# Designing a minibinder for a Halobaculum salinum rhodanese-like protein

The target was a rhodanese-like domain-containing protein from Halobaculum salinum.

Target sequence: MMNRRVYLQSAGLISTVSLTGCLGESNGEAVNEFGYDTKENAETEVPLLPLEDAIDWHDAGDAVFVDARSRVDFAVGHIEGAVHSPAPDGKDEDDPIAELNMDTRIATYCDIPEELAVQRGSSLIKEGYRHTYALADGFDAWSDAEYPVGYECSCDQGT

Starting binder: NENKKKKEFLMFKIYKKIIKKFKKILRKIIKKNGIKISEDDFEDIIMEIHKILREIMKKLMNQ

The predicted pose of the binder on its target:
Amino acid sequence: MMNRRVYLQSAGLISTVSLTGCLGESNGEAVNEFGYDTKENAETEVPLLPLEDAIDWHDAGDAVFVDARSRVDFAVGHIEGAVHSPAPDGKDEDDPIAELNMDTRIATYCDIPEELAVQRGSSLIKEGYRHTYALADGFDAWSDAEYPVGYECSCDQGT
Amino acid sequence: NENKKKKEFLMFKIYKKIIKKFKKILRKIIKKNGIKISEDDFEDIIMEIHKILREIMKKLMNQ
Repeated sequence: MMNRRVYLQSAGLISTVSLTGCLGESNGEAVNEFGYDTKENAETEVPLLPLEDAIDWHDAGDAVFVDARSRVDFAVGHIEGAVHSPAPDGKDEDDPIAELNMDTRIATYCDIPEELAVQRGSSLIKEGYRHTYALADGFDAWSDAEYPVGYECSCDQGT
Repeated sequence: NENKKKKEFLMFKIYKKIIKKFKKILRKIIKKNGIKISEDDFEDIIMEIHKILREIMKKLMNQ
């Protein structure tokens, strides 16, 4: 009788696992290709990007930098080329992230502590942007290192 | 020109500190006077001030 019970459980488990494997899009889980330390937000682990790696990505054009701060903070100064998509869930309308391919490497950032960056990163990972990282050191560290800063903001236009 | 870039960066660093301090002062004044405003309205006020200050800073940089 043991063989019959084991066979039925094995067949059921294999079928269930195979079906789950076939649906293998794992929304809510970051790829974390580089094995960085993580910080949890809303049950999602968000990889923490070191400043030294962030500047390398910026220089190579390998990531979209996402400012998770307020509209005014972005307008005053932001990582050169960054888009504004504030924590927790971005803009209500015309959020620039919606136009990005899900495979895009994304680096969220804010000020220290990195709570807004992790919060925005968590929501992006849940939406399917699995190559999302949060900058560990914040915008002040970027600007203090004299790394490239931009000032362009469509929010400055009065239209 | 390296001197011009250093001047621009120093001015940016000063300006960032000025805006941060101004936001703190304005929040204190609003709270002290019992004024209730939304975060969106607060941001709109600061944005208008930012536009003015940025134009002044640009003018100083072009001297």

All structures and binding outcomes here were computed, not measured.

## Contacts along both helices

We began with Phe9Asn and Ile19Leu in the binder's first helix. Phe9 rested against the target's Ser143 and Glu146, and Ile19 against its Val76. The prediction was essentially unchanged, so the starting design remained the current lead. Both replacements only grazed the target, suggesting that neither original contact was decisive.

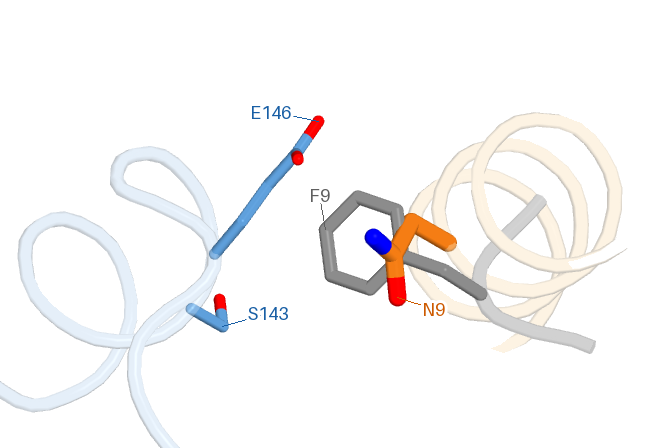
Phe9Asn near the target's Ser143 and Glu146, with the old side chain in gray, the new one in orange and target residues in blue. Only one of the repeated predictions is pictured each time, with dashes for its possible hydrogen bonds; the text goes by what most predictions agree on, which may be fewer bonds.

Next came Tyr15Glu, Ile37Met, Arg54Lys and Met57Leu. Tyr15 lay against the target's Val76 and Arg54 formed a salt bridge with its Asp156, while Ile37 and Met57 had no lasting contact. This variant came out far ahead in the prediction and became the current lead. Yet Glu15 merely brushed Val76, Lys54 gave up the bridge and skimmed the target's Tyr151, and the other two stayed off the target. The contacts did not explain the gain.

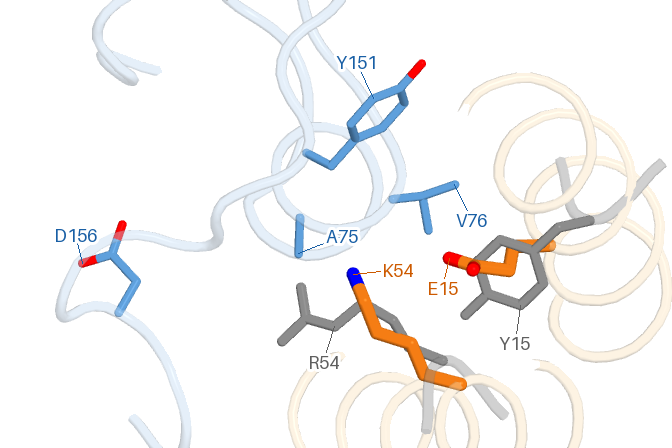
Arg54Lys and Tyr15Glu with the target's Ala75, Val76, Tyr151 and Asp156.

The following round combined Phe12Leu, Asp40Glu, Glu43Gln and His50Thr. Phe12 nestled among the target's Val76, Gly77, Phe139, Ser143, Val149 and Tyr151. Asp40 and Glu43 engaged the target's Arg71, and His50 touched its Val76. The set was predicted to impair binding severely and was dropped. No reliable placement of the binder emerged. Losing the well-surrounded Phe12 ring was a plausible cause, though this round could not isolate it.

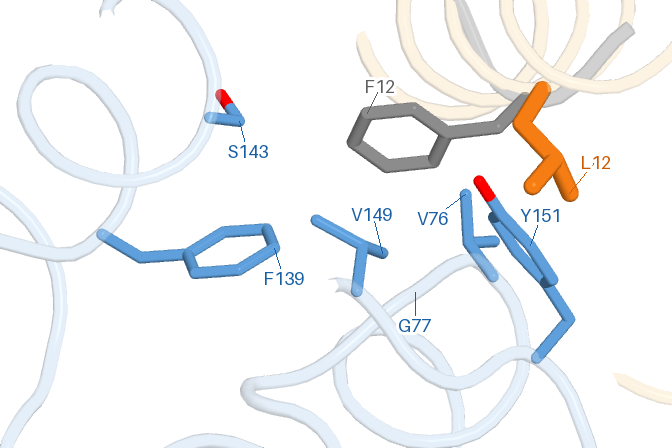
Phe12Leu, overlaid on the earlier design's pose, among the target's Val76, Gly77, Phe139, Ser143, Val149 and Tyr151.

## Around the target's Arg71 and Asp73

Asp44Gln altered a residue in the binder's second helix that formed a salt bridge with the target's Arg71. The modelled interaction got weaker, and we kept Asp44. Glutamine hardly reached the arginine, so the negative charge had probably been doing useful work.

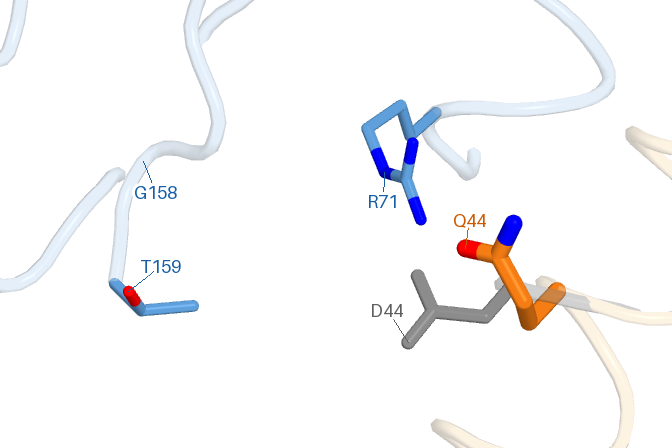
Asp44Gln with the target's Arg71, Gly158 and Thr159.

On the first helix, Lys23His replaced the partner of the target's Asp73. It ranked worse, and Lys23 stayed. Histidine, shorter and mostly uncharged, held no persistent contact, and the lost salt bridge was the likely cost.

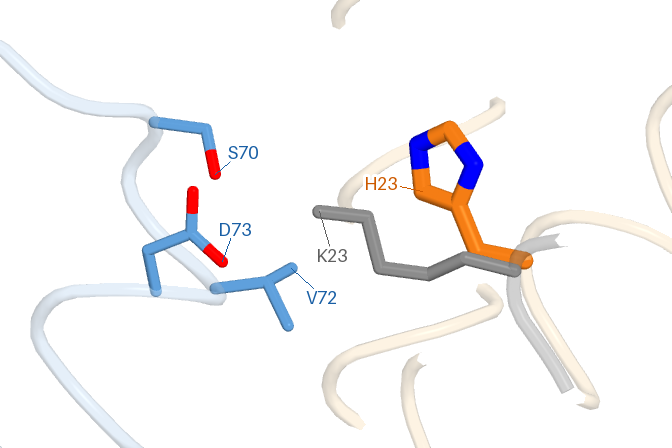
Lys23His with the target's Ser70, Val72 and Asp73.

Glu43Asp shortened a side chain that both paired with the charge of the target's Arg71 and hydrogen-bonded to its backbone. The ranking barely moved, and Glu43 was retained. Aspartate lost the hydrogen bond but kept the bridge and leaned on Arg71, apparently a fair exchange.

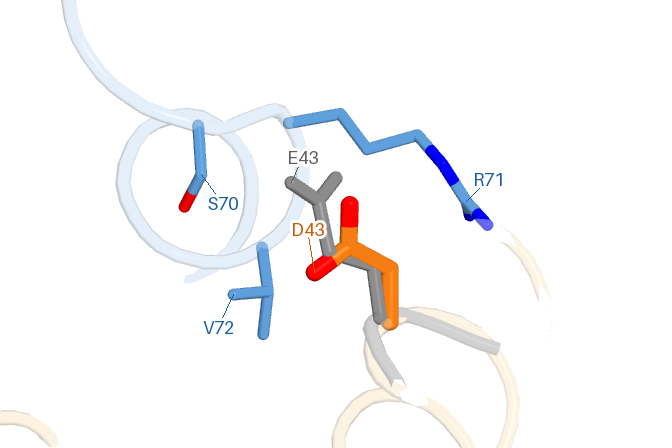
Glu43Asp with the target's Ser70, Arg71 and Val72.

## The target's Tyr151 patch and Ser70 edge

Glu8Arg reversed the charge of a binder residue lying against the target's Tyr151. It was predicted to boost binding and entered the current lead. Arg8 touched the same tyrosine, and the binder's Phe9 gained contact with the target's Val149. Arginine's flat, positive tip can sit favorably on an aromatic ring, and it may also have suited this acidic target better.

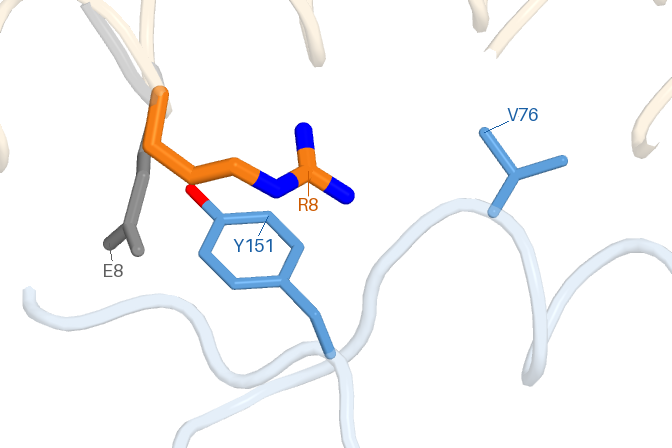
Glu8Arg with the target's Val76 and Tyr151.

We then tried Phe9Tyr, Phe12Leu, Glu43Leu and Ile46Leu. Phe9 touched the target's Glu146 and Val149, Phe12 filled its pocket, Glu43 lay along the target's Ser70 and Arg71, and Ile46 met its Val72. The variant fell far behind in the prediction and was discarded. Its position on the target was uncertain, as with the earlier set containing Phe12Leu, though the other mutations could have contributed.

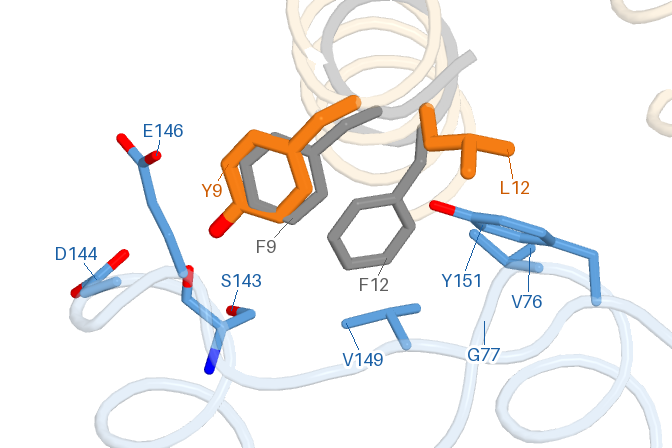
Phe12Leu and Phe9Tyr, overlaid on the earlier design's pose, with the target's Val76, Gly77, Ser143, Asp144, Glu146, Val149 and Tyr151.

Glu43Gln, now alone, removed the charge beside the target's Ser70 and Arg71. It came out about level in the prediction, leaving the current lead in place. Glutamine hydrogen-bonded to the target's Ser70 and Val72 backbone while resting on Arg71 and Val72. Position 43 therefore seemed not to need a charge.

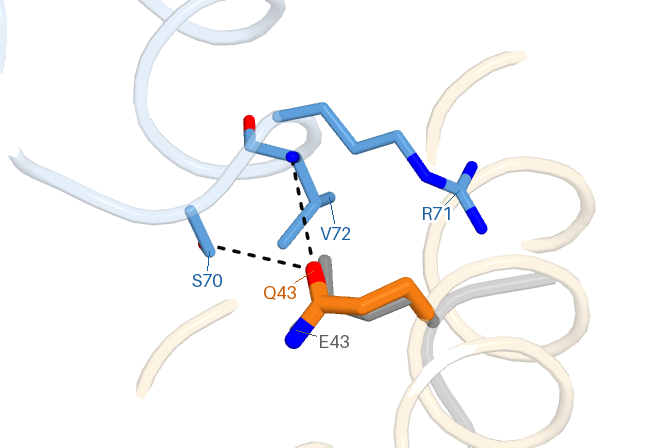
Glu43Gln with the target's Ser70, Arg71 and Val72.

## The pocket at the target's Phe139

Phe12Thr changed only the binder residue seated between the target's Val76, Phe139, Val149, Tyr151 and their neighbors. It ranked far worse, so Phe12 stayed. No dependable binding arrangement was found. A small, polar threonine presumably could not fill this largely nonpolar pocket, and this time the loss belonged to position 12 alone.

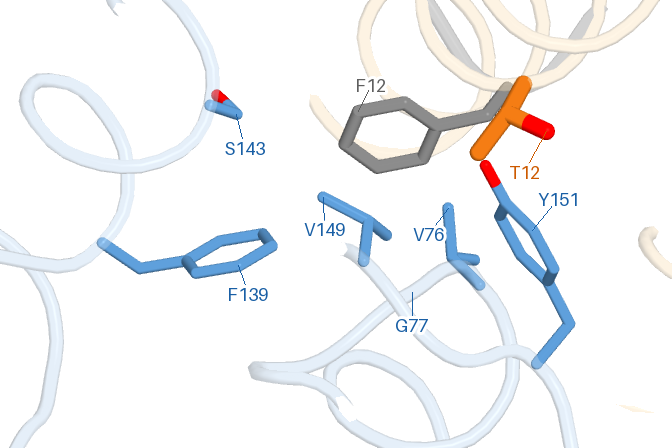
Phe12Thr, overlaid on the earlier design's pose, among the target's Val76, Gly77, Phe139, Ser143, Val149 and Tyr151.

Arg8Trp and Phe12His changed that same pocket residue along with the arginine on the target's Tyr151. The pair was predicted to diminish binding sharply and was set aside. Again the binder had no convincing placement. Histidine's smaller, more polar ring may have been a poor substitute for phenylalanine, although tryptophan's share was unknown.

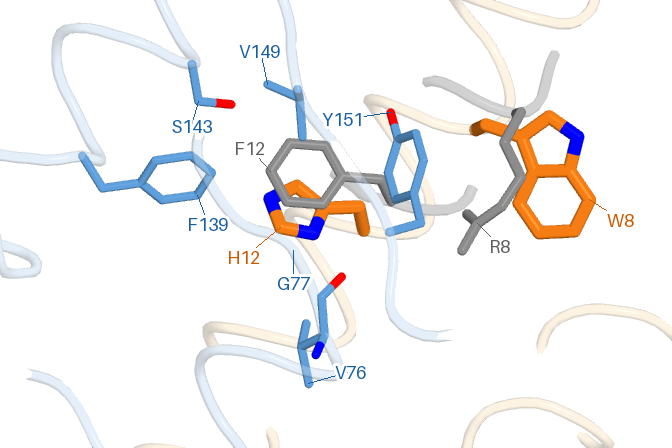
Phe12His and Arg8Trp with the target's Val76, Gly77, Phe139, Ser143, Val149 and Tyr151.

## The target's Val72 to Val76 helix and nearby acids

Ile46Met and His50Phe changed second-helix residues that touched the target's Val72 and Val76, respectively. The modelled interaction stayed much the same, and the pair was not adopted. Met46 kept the Val72 contact, while Phe50 covered the target's Ala75 and Val76. This nonpolar surface seemed to accept both without rewarding the combination.

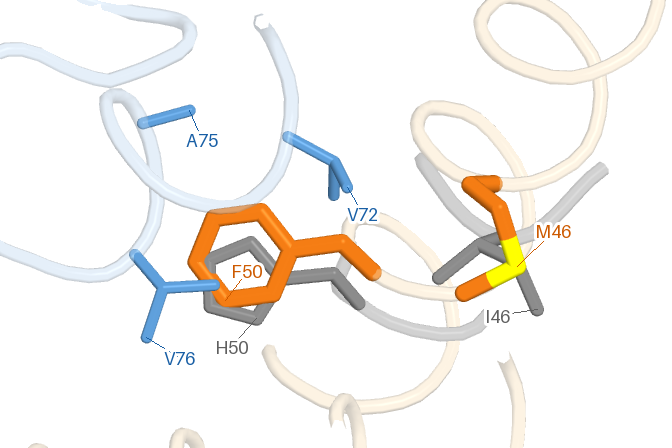
His50Phe and Ile46Met with the target's Val72, Ala75 and Val76.

Another round paired Lys16Arg with Ile46Met. Lys16 formed a salt bridge with the target's Asp140, and Ile46 sat on its Val72. The modelled interaction got stronger, and both mutations joined the current lead. Arg16 bridged the target's Asp111 and Asp140 and lay against its Phe139, despite approaching the like-charged Arg69. The binder's Lys20 also reached Asp111.

Arginine's broad charged group may have served the two acids better than lysine, but neither mutation was tested alone. In both Met46 variants, the binder's Ile19 gained contact with the target's Val72 and Lys23 hydrogen-bonded to its Ser70, so methionine may have helped too.

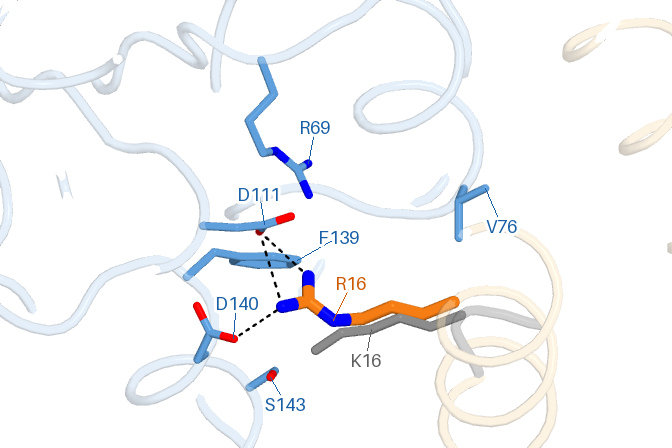
Lys16Arg with the target's Arg69, Val76, Asp111, Phe139, Asp140 and Ser143.

Arg8Tyr and Lys23Tyr came next. Arg8 rested on the target's Tyr151, while Lys23 engaged its Ser70, Val72 and Asp73. This design came out behind in the prediction and was not kept. Tyr8 made only glancing contacts, and Tyr23 touched Ser70 and Val72 without the hydrogen bond or the Asp73 bridge. That echoed Lys23His, though either tyrosine could have been costly.

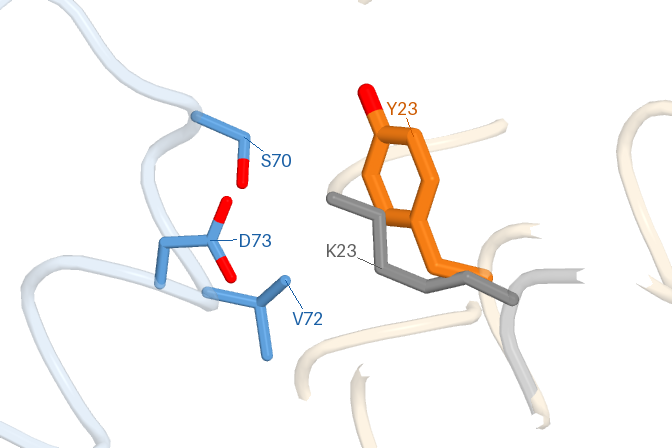
Lys23Tyr with the target's Ser70, Val72 and Asp73.

We also tested Phe9Met, Ile19Leu, Glu43Phe and Met47Arg. Phe9 touched the target's Glu146 and Val149, and Ile19 its Val72 and Val76. Glu43 hydrogen-bonded to the target's backbone at Arg71 and Val72, and Met47 covered both residues plus Ala75. The combination ranked much worse and was rejected. With no trustworthy model of the complex, the cause was uncertain. Arg47 may have been repelled by Arg71, and Phe43 could not supply side-chain hydrogen bonds.

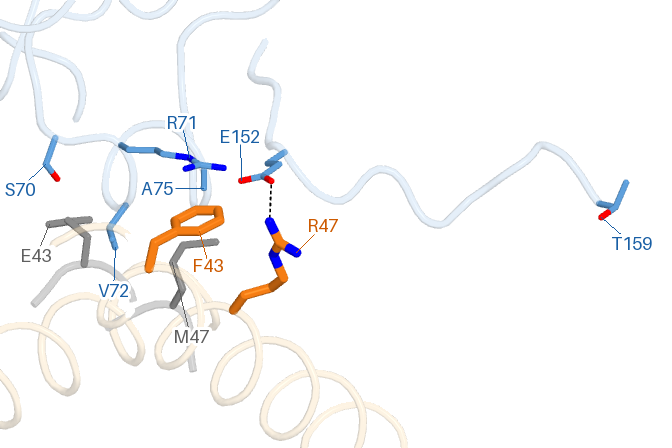
Glu43Phe and Met47Arg with the target's Ser70, Arg71, Val72, Ala75, Glu152 and Thr159.

Glu15Val and His50Ile changed a residue that skimmed the target's Val76 and another that lay across its Ala75 and Val76. They were predicted to impair binding greatly, and the current lead stood. Val15 still only brushed Val76, and Ile50 lost Ala75. The binder's Ile19 and Lys23 also slipped off the target's Val72. A flat ring may have fitted position 50 better than a branched chain, but the effect of Val15 could not be separated.

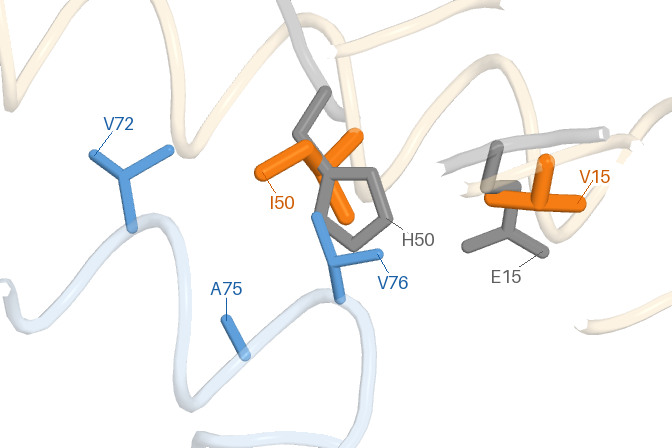
His50Ile and Glu15Val with the target's Val72, Ala75 and Val76.

## The whole interface

The best design carried Glu8Arg, Tyr15Glu, Lys16Arg, Ile37Met, Ile46Met, Arg54Lys and Met57Leu. It came out far ahead of the start in the prediction, with a confidently modelled interface.

Final binder: NENKKKKRFLMFKIERKIIKKFKKILRKIIKKNGIKMSEDDFEDIMMEIHKILKEILKKLMNQ

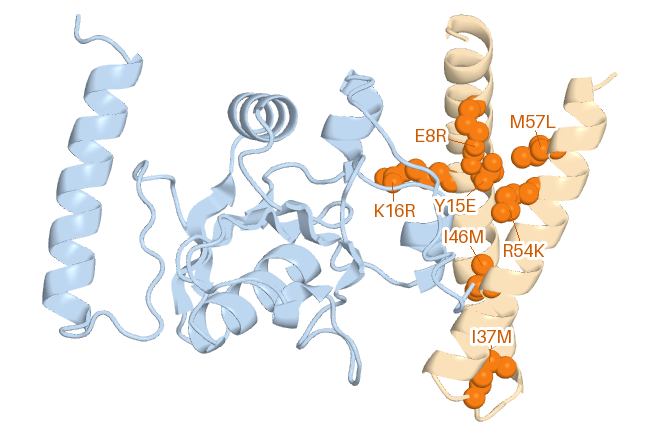
The final complex, with the target in pale blue, the binder in pale orange and side chains that differ from the start as orange spheres.

Above all, the predictions favored phenylalanine at binder position 12, in the pocket lined by the target's Val76, Phe139, Val149 and Tyr151. Every variant with a smaller or more polar residue there ranked far worse. The best design also covered the target's Val72, Ala75 and Val76 with nonpolar residues at 19, 46 and 47 and a ring at 50.

Around that core, the predictions favored arginine at binder position 8 against the target's Tyr151, lysine at 23 for its Asp73, and aspartate at 44 for its Arg71. Arg16 and Lys20 complemented the target's Asp111 and Asp140, while position 43 tolerated glutamate, aspartate or glutamine. The clearest changes to avoid were shrinking Phe12 and removing the charges at 23 or 44. Evidence against arginine at 47, nonpolar residues at 43 and branched residues at 50 came only from combined mutations.